# Recognition of a DUF302 domain-containing protein by a minibinder

The target was a DUF302 domain-containing protein from an Actinomycetota bacterium.

Target sequence: MSKLFPAITAAKSFGVAIPMAQAHDQVLAALHAGGYHHVDDQSAEIKAEHGNTALFVYGTVSGDIAIALAASPSAEYPVSLDVQFHEIEGGTQVVANASYMRPITYMGAPRFGPQARKWHEACDRAITVVVDSCGVPV

Starting binder sequence: PDRYLRVMRELGLSDRNIRIYQEHPDEIRALFEIHKAKGLLAPYKPKNDRDALRVFLRMLFRYIDANMQ

Modelled complex:
């Protein structure tokens, strides 16, 4: 049975014919250009966040986090991104995982409706940034 | 009788809200217990567990109504 408040995620694993350090640097540059923040940059892993993370700290006292989320475009929806790099024969394997950042009230996005759609869009956009950064010729 | 349903009916929550609860009772009950355990209902100063449940269900279905169509 589907949950009322399922986790919202996106993932992609793909290979690129460039060295691991180059793939890492291209992704890092694309994330900075895309307005990603709280970037945790390691040689084989980049973690970053996008969107309005202030929505993440709204408590039950406000009572208005649901309305703020409903009114906000998908670009404001807070997501976390984890990009891992592995050396493989002929290049680099890139593994990208994006996840919604659940509000502090422990109420996630509903299974359907505009909030669910917007969080799905936000996760997919994060994956696309990673994929596109690796396909750009140097 | 289900105490969640009694409180929902006392609050005048819609038939749609009641159906959502009946389709997801365990998840909604677990969310209530988490909200209590994390102190998330304390700012509303509930007088007892039933008052806490009333606050939680009102808040939950306000959120659902704003975000589900």
């Amino acid at each position: 049975m589907s949950k009322l408040f399922p986790a919202i995620t996106a993932a992609k694993s793909f290979g690129v014919a460039i060295p691991m350090a180059q793939a890492h640097d291209q992704v890092l540059a694309a994330l900075h250009a895309g307005g990603y923040h709280h970037v945790d940059d390691q040689s084989a892993e980049i973690k970053a966040e996008h969107g309005n993370t202030a929505l993440f700290v709204y408590g039950t006292v406000s009572g208005d986090i649901a309305i703020a989320l409903a009114a906000s475009p998908s670009a404001e929806y807070p997501v976390s991104l984890d990009v891992q790099f592995h050396e493989i024969e002929g290049g680099t394997q890139v593994v990208a995982n994006a996840s919604y950042m659940r509000p502090i009230t422990y109420m996630g996005a509903p299974r359907f409706g505009p909030q669910a759609r917007k969080w799905h869009e936000a996760c997919d956009r994060a994956i696309t940034v990673v994929v596109d950064s690796c396909g750009v010729p140097v | 009788p289900d105490r969640y349903l009694r409180v929902m009916r006392e609050l005048g929550l819609s038939d749609r809200n009641i159906r959502i609860y009946q389709e997801h009772p365990d998840e909604i009950r677990a969310l209530f217990e988490i909200h209590k355990a994390k102190g998330l209902l304390a700012p509303y100063k509930p007088k007892n567990d039933r008052d806490a449940l009333r606050v939680f269900l009102r808040m939950l279905f306000r959120y659902i109504d704003a975000n589900m169509q």

Nothing was measured in the laboratory; every structure and every effect on binding is a model's prediction.

## Helices 3 and 5 of the binder

In round 1, the binder mutations Y4F, H35W and N67Q were predicted to be highly beneficial for binding, relative to the starting design. On helix 3, W35 kept the histidine's hydrogen bond to the backbone of target T105 and added packing against target V61, T105 and M107. On helix 5, Q67 still lay against target P110 and Q115, but also reached target A70 and hydrogen-bonded to the backbone of target A66.

Binder position 4 had no steady contact before or after, and binder L31 lost its contact with target F5. The broader ring and longer amide plausibly covered more of the target, though their contributions could not be separated. This variant became the template, the best design so far and the basis for further mutations.

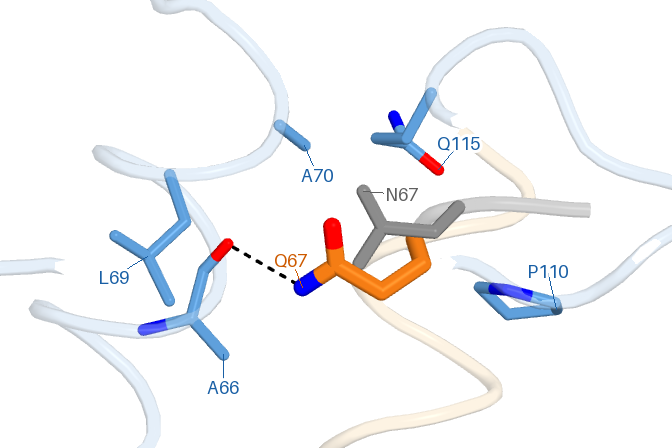
N67Q beside target A66, L69, A70, P110 and Q115, with the old side chain in gray, the new one in orange and target residues in blue. Each close-up shows one of several predicted models, with close polar atoms joined by dashes; the text goes by what most predictions agree on, which may be fewer bonds.

Once E27G, L31R and Y63W were made in round 2, the predicted interaction was severely undermined, and the binder could not be placed reliably. In the template, binder E27 hydrogen-bonded to the backbone of target L4 and F5, binder L31 rested on target Y106 and M107, and binder Y63 hydrogen-bonded to the backbone of target M107 and G108. Removing a side chain, putting a charge on a nonpolar patch and replacing a phenol with a bulkier indole could each have hurt. The template was kept.

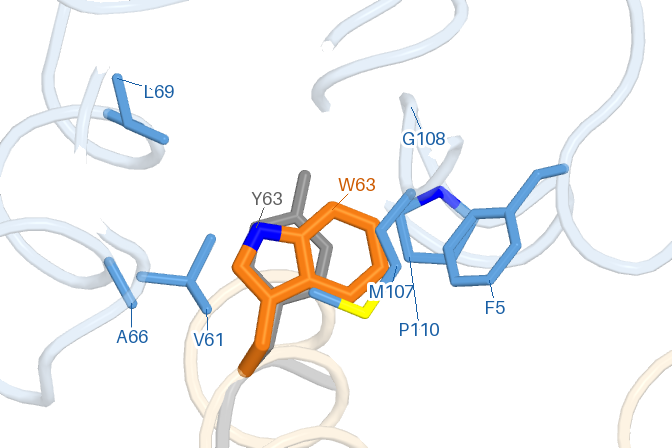
Y63W laid onto the template's pose, near target F5, V61, M107 and G108.

The E23D, K38A and Q67E variant of round 3 was expected to bind far worse than the template and was dropped. Its position on the target was uncertain, leaving only the old contacts as evidence. Binder E23 had merely grazed target R111, while binder K38 had lain against target Y106. Alanine would shorten that reach, and glutamate at binder position 67 lacks the amide donor that probably served the backbone of target A66.

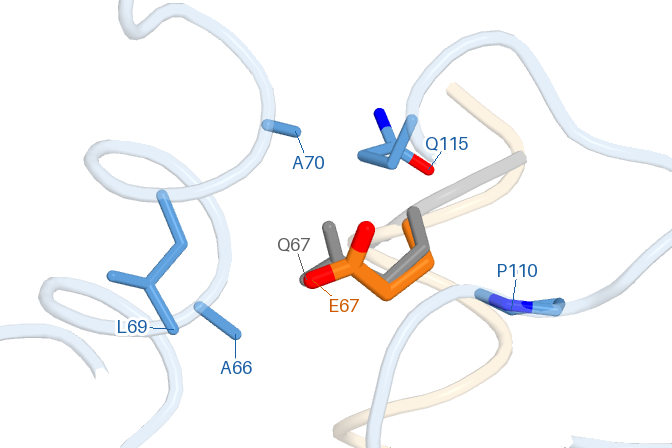
Q67E superimposed on the template's pose, beside target A66, A70, P110 and Q115.

## The target's N-terminus and its loop around M107

Round 4's E27D, Y63N and Q67L were computed to be strongly detrimental relative to the template, which stayed in place. No dependable complex emerged. Aspartate retained the charge of binder E27 with less reach, asparagine lacked the ring that had met target F5, V61 and M107, and leucine had no side-chain hydrogen bond to offer. Several separate attachments may therefore have loosened together.

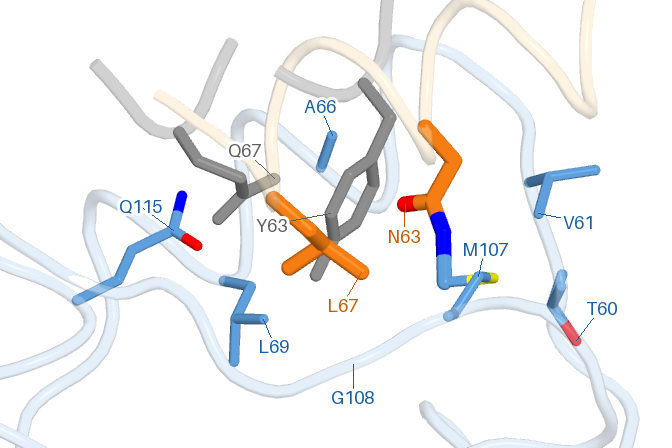
Y63N and Q67L with target V61, A66, M107, G108 and Q115.

With E27D, L60W and Y63L in round 5, the modelled interaction was again greatly weakened, and the variant, which had no clear binding mode, was set aside. Binder L60 and Y63 had both contacted target F5 and M107. Tryptophan may have crowded that shared patch, while leucine at position 63 kept nonpolar character but gave up the tyrosine hydroxyl.

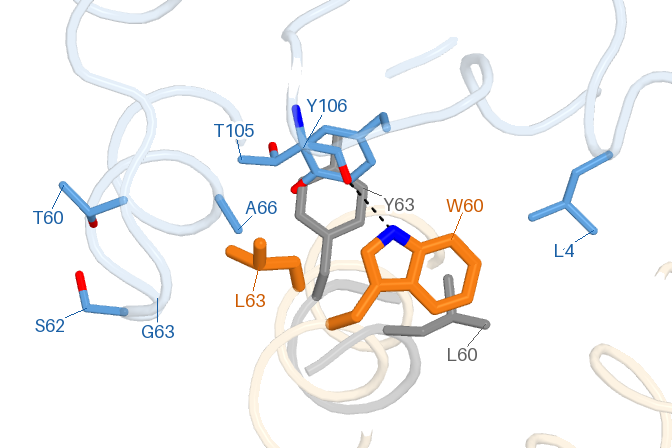
Y63L and L60W with target L4, T60, A66, T105 and Y106.

In round 6, the H24Y, E27V and L60M variant was predicted to bind much more poorly than the template and was not kept. Its placement was unresolved. Binder H24, in a loop, had touched target L4 and R111 and hydrogen-bonded to the backbone of target S2. Exposed backbone generally suits polar partners, so valine at binder position 27 was a plausible liability, although the larger ring at 24 or the more flexible chain at 60 might also have contributed.

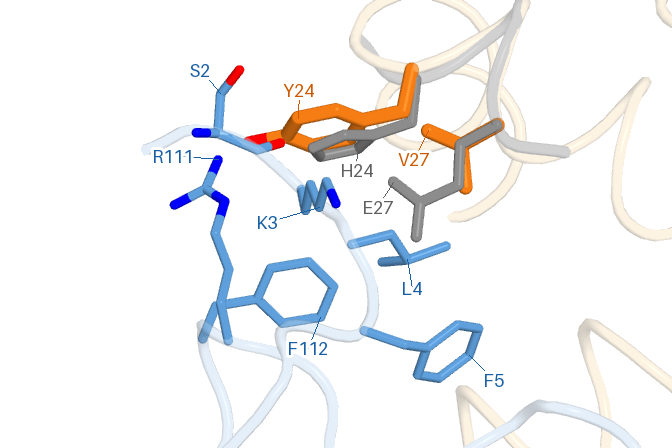
H24Y and E27V overlaid on the template's pose, near target S2, K3, L4, F5 and R111.

H24E, L31M and W35A, in round 7, were predicted to be very harmful to binding and were discarded. The model found no convincing arrangement for the pair. Alanine removed the indole that had covered target V61, T105 and M107, and methionine altered the neighbouring contact with target Y106 and M107. Lost nonpolar packing was a reasonable explanation, but the new charge at binder position 24 could not be excluded.

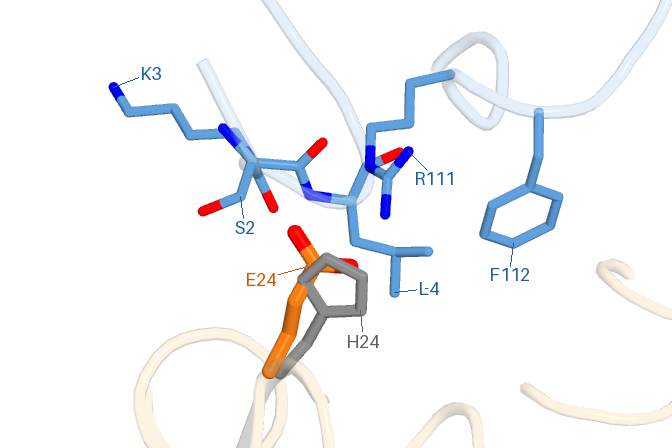
H24E laid onto the template's pose, beside target S2, L4, R111 and F112.

After H24N, E27D and Y63I were introduced in round 8, the computed interaction was much weaker than the template's, though this time the new contacts could be examined. Binder N24 hydrogen-bonded to target R111, and binder D27 bonded to the backbone of target K3 and L4 instead of L4 and F5. Binder I63 touched target A66 and M107 but made none of the tyrosine's hydrogen bonds.

Elsewhere, binder I20 left target L4, binder L60 left target F5, and binder Q67 switched its backbone partner from target A66 to G108. The shorter side chains apparently found substitute contacts at the expense of nonpolar packing. The template was unchanged.

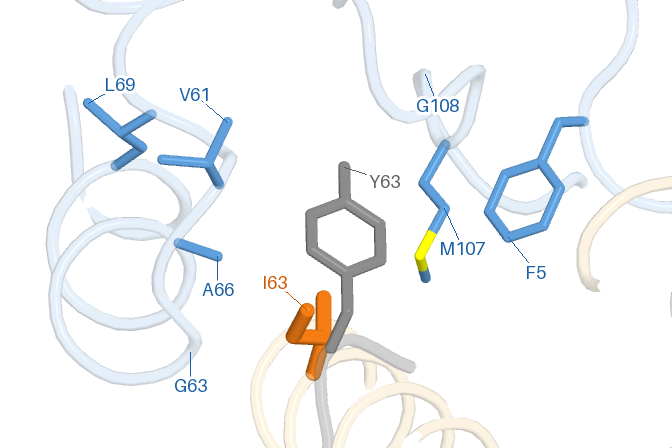
Y63I among target F5, V61, A66, M107 and G108.

## Helix 5 against the target's V61 loop and adjoining helix

Round 9's M59Q, Y63E and Q67S variant was expected to bind far less well than the template; it could not be positioned with confidence and was abandoned. Binder M59 and Y63 had both leaned on target V61, a nonpolar side chain probably ill served by an amide and a carboxylate. Serine was also likely too short to cover target A70, P110 and Q115 as binder Q67 had.

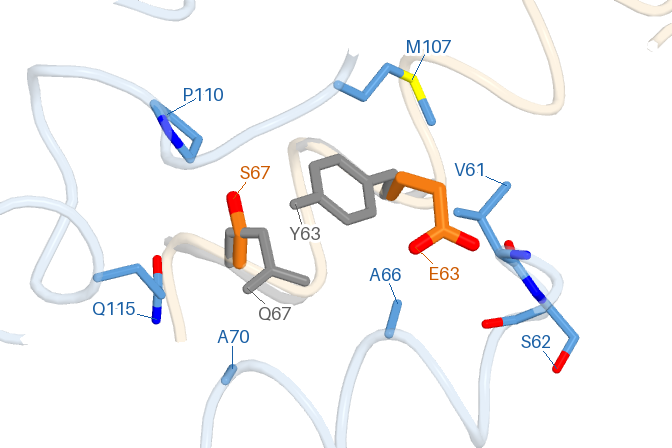
Y63E and Q67S superimposed on the template's pose, with target V61, A66, M107, P110 and Q115.

In round 10, Y44F, N48S and M59Y were predicted to benefit binding relative to the template. Binder Y59 kept the methionine's contact with target V61, extended it to S62 and hydrogen-bonded to the backbone of both. On helix 4, binder F44 also settled against target V61, where the tyrosine had made no steady contact, and binder I64 gained target L4. Binder loop position 48 remained without a steady partner.

Tyrosine seemed suited to this target loop, offering a ring for the valine and a hydroxyl for the backbone, although F44 may have shared the credit. All three mutations entered the template.

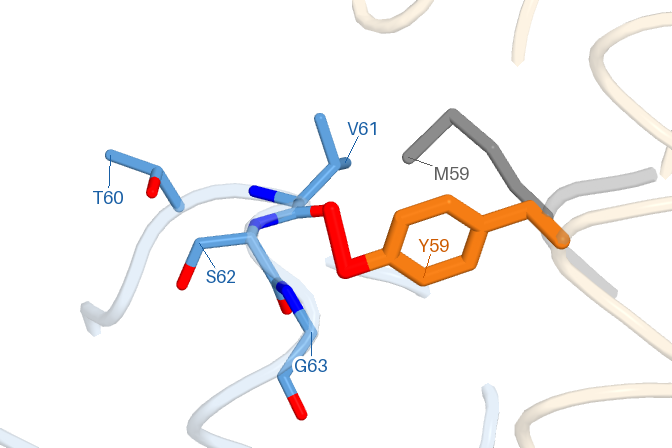
M59Y beside target T60, V61, S62 and G63.

Once E23R, R62N and Q67M were made in round 11, the predicted interaction was strengthened. Binder M67 gave up the glutamine's hydrogen bonds but lay across target L69, A70, A109, P110 and Q115, a largely nonpolar surface that may favor a flexible thioether. Binder position 62 only exchanged a glancing contact with target G63 for one with target A66.

Binder E23 had formed a salt bridge with target R111 in the round 10 template, whereas R23 had no steady contact. Broader packing at position 67 may have outweighed that loss. The variant became the new template.

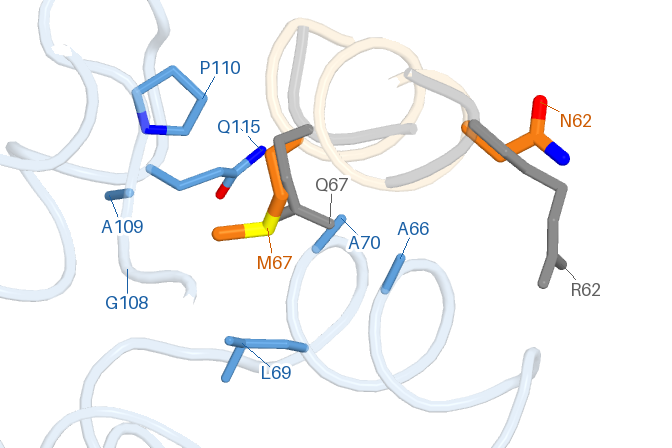
Q67M and R62N with target A66, L69, A70, A109, P110 and Q115.

The R6D, A30E and M67Q variant of round 12 was modelled as binding worse, so the template retained methionine. Binder Q67 recovered its hydrogen bonds to target A66 and Q115 but lacked the methionine's contacts with target L69 and A109. Binder Y63 picked up target L69, while binder Y59 lost its bond to the backbone of target S62. Neither binder position 6 nor 30 touched the target steadily, which pointed to position 67, although the added negative charge could have acted indirectly.

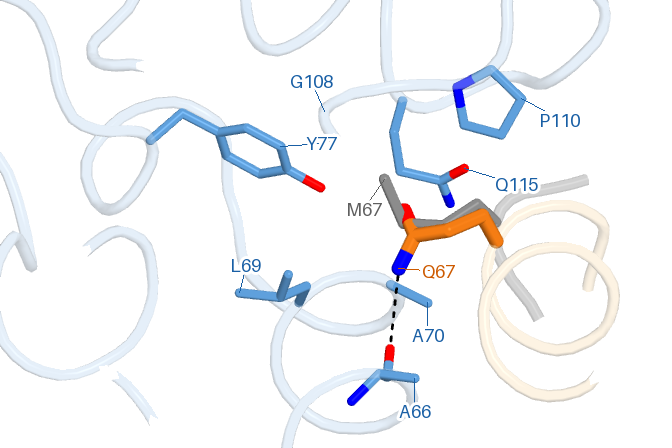
M67Q near target A66, L69, A70, P110 and Q115.

## The binder's C-terminal end and the nonpolar contacts around it

Round 13's I20L, I64V and A66G were computed to be highly detrimental relative to the template and were not adopted. The binder shifted on the target. Its L20 kept target L4 but lost F112, and its V64 only brushed target F5, where isoleucine had engaged both L4 and F5. Binder G66 lost the alanine's contact with target A66 and only skimmed target P114 and Q115.

The hydrogen bonds from binder H24 to target R111 and from binder E27 to target F5 also vanished, as did the contact between binder W35 and target V61. Small aliphatic groups thus appeared to help seat the whole binder, and glycine may also have destabilized helix 5.

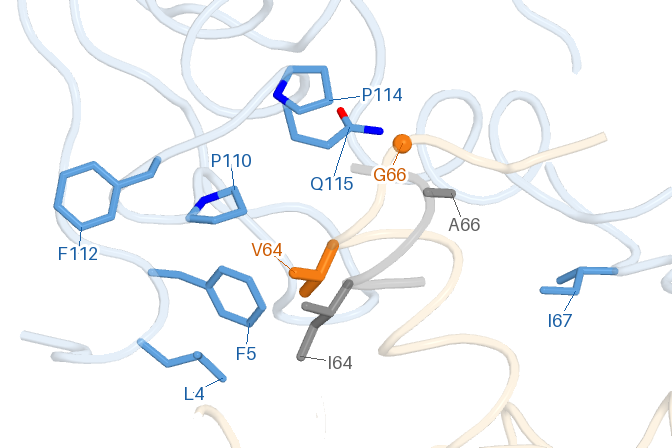
I64V and A66G with target L4, F5, F112, P114 and Q115.

With H24Q, A66Y and M67R in round 14, the predicted interaction deteriorated sharply, leaving no trustworthy pose, and the template stood. Binder A66 had sat against target A66, where tyrosine may not have fitted. Arginine brought a charge to the mostly nonpolar surface under binder M67, and glutamine may not have reproduced the contacts of binder H24 with target L4 and R111.

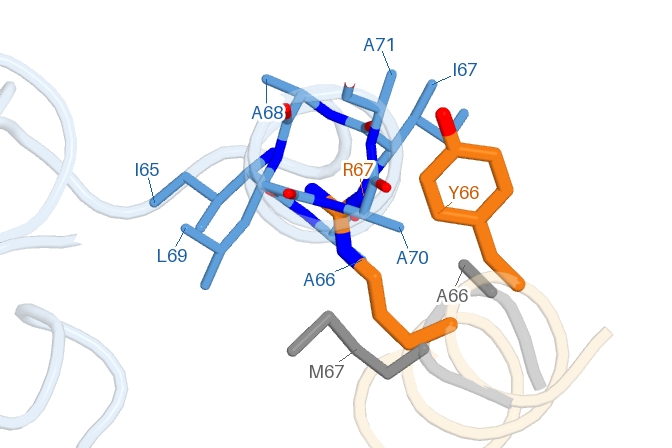
M67R and A66Y overlaid on the template's pose, along target A66, I67, L69 and A70.

## The binder's aromatic side chains around target M107

In round 15, the W35R, Y59N and Q69N variant was expected to bind far worse than the template and was rejected. Its binding geometry was uncertain. Binder W35 and Y59 had jointly covered target V61, T105 and M107, and a charged chain and a short amide were probably poor substitutes for those rings. The binder's terminal Q69 had only grazed target P114 and Q115, making it a less likely cause.

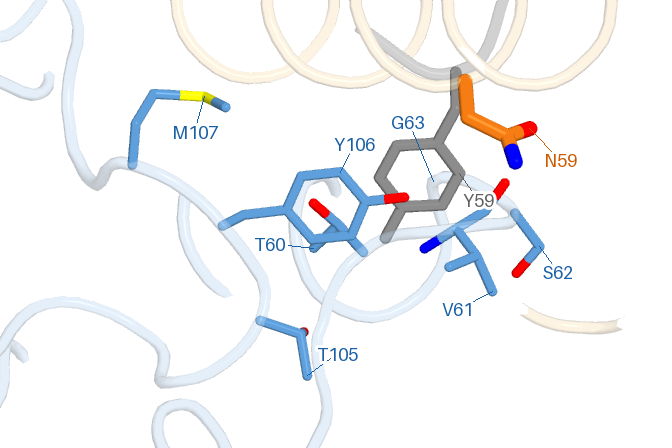
Y59N among target V61, S62, T105 and M107.

Y59F, N62L and Y63R, in round 16, were predicted to damage binding heavily, and the template was retained. No reliable complex was obtained. Phenylalanine lacked the hydroxyl that presumably bonded to the backbone of target S62, while arginine replaced a ring seated against target F5, A66, M107 and G108. Binder N62 had been marginal to the interface. With position 63 changed too, the value of the hydroxyl at 59 remained open.

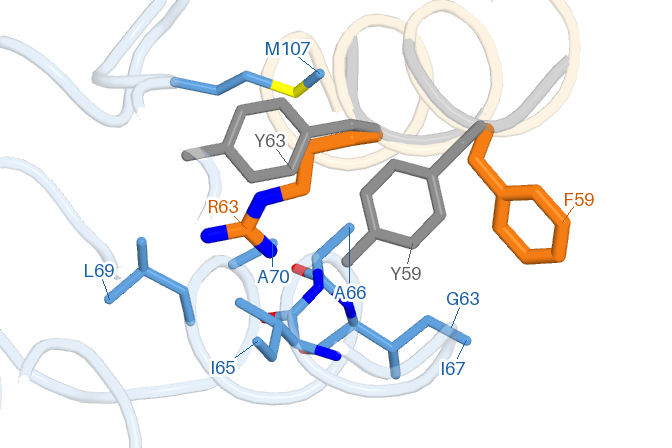
Y63R and Y59F laid onto the template's pose, near target G63, A66, L69 and M107.

Once I20F, Y63I and Q69I were made in round 17, the modelled interaction fell far below the template's, with no well-defined pose, and the variant was dropped. As in round 8, isoleucine could not supply the tyrosine's side-chain hydrogen bonding. Phenylalanine may also have crowded target L4 and F112, which binder I20 had contacted, whereas binder position 69 had little contact to lose.

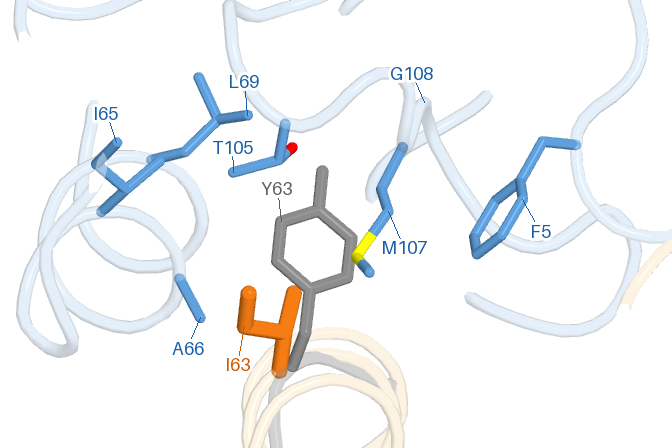
Y63I superimposed on the template's pose, beside target F5, A66, M107 and G108.

## The interface as a whole

The best design was the round 11 template, predicted to bind far better than the starting design. It carried Y4F, E23R, H35W, Y44F, N48S, M59Y, R62N and N67M, the last reached by way of glutamine.

Final binder sequence: PDRFLRVMRELGLSDRNIRIYQRHPDEIRALFEIWKAKGLLAPFKPKSDRDALRVFLRYLFNYIDAMMQ

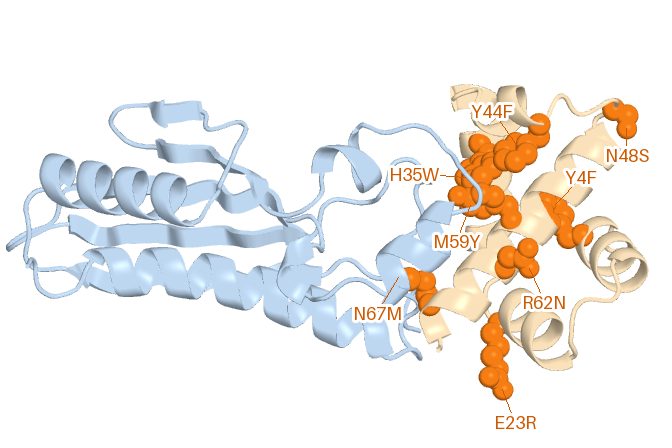
The final complex, with the target in pale blue, the binder in pale orange and side chains that differ from the start as orange spheres.

The predictions favored aromatic side chains that combine packing with hydrogen bonds to the target's loop backbone: binder W35 at target T105, binder Y59 at target S62, and binder Y63 at target M107 and G108. Around them, binder L40 and F44 met target V61, and binder L31, I34 and K38 met target Y106. At target L4 and F5, the preferred arrangement was a backbone-binding glutamate at binder position 27, supported by H24 and the aliphatic I20, I28, L60 and I64. Near the binder's C-terminus, the model favored a small alanine at 66 and methionine at 67, with glutamine a workable alternative there.

Because mutations always came in groups, these preferences are inferences. Still, every variant that replaced binder H24, E27, W35, L60 or Y63 was predicted to bind far worse. The predictions argue against removing the hydrogen-bonding rings, shortening E27, reshaping the aliphatic contacts around target L4 and F5, or placing a charge at binder position 31, 35, 63 or 67.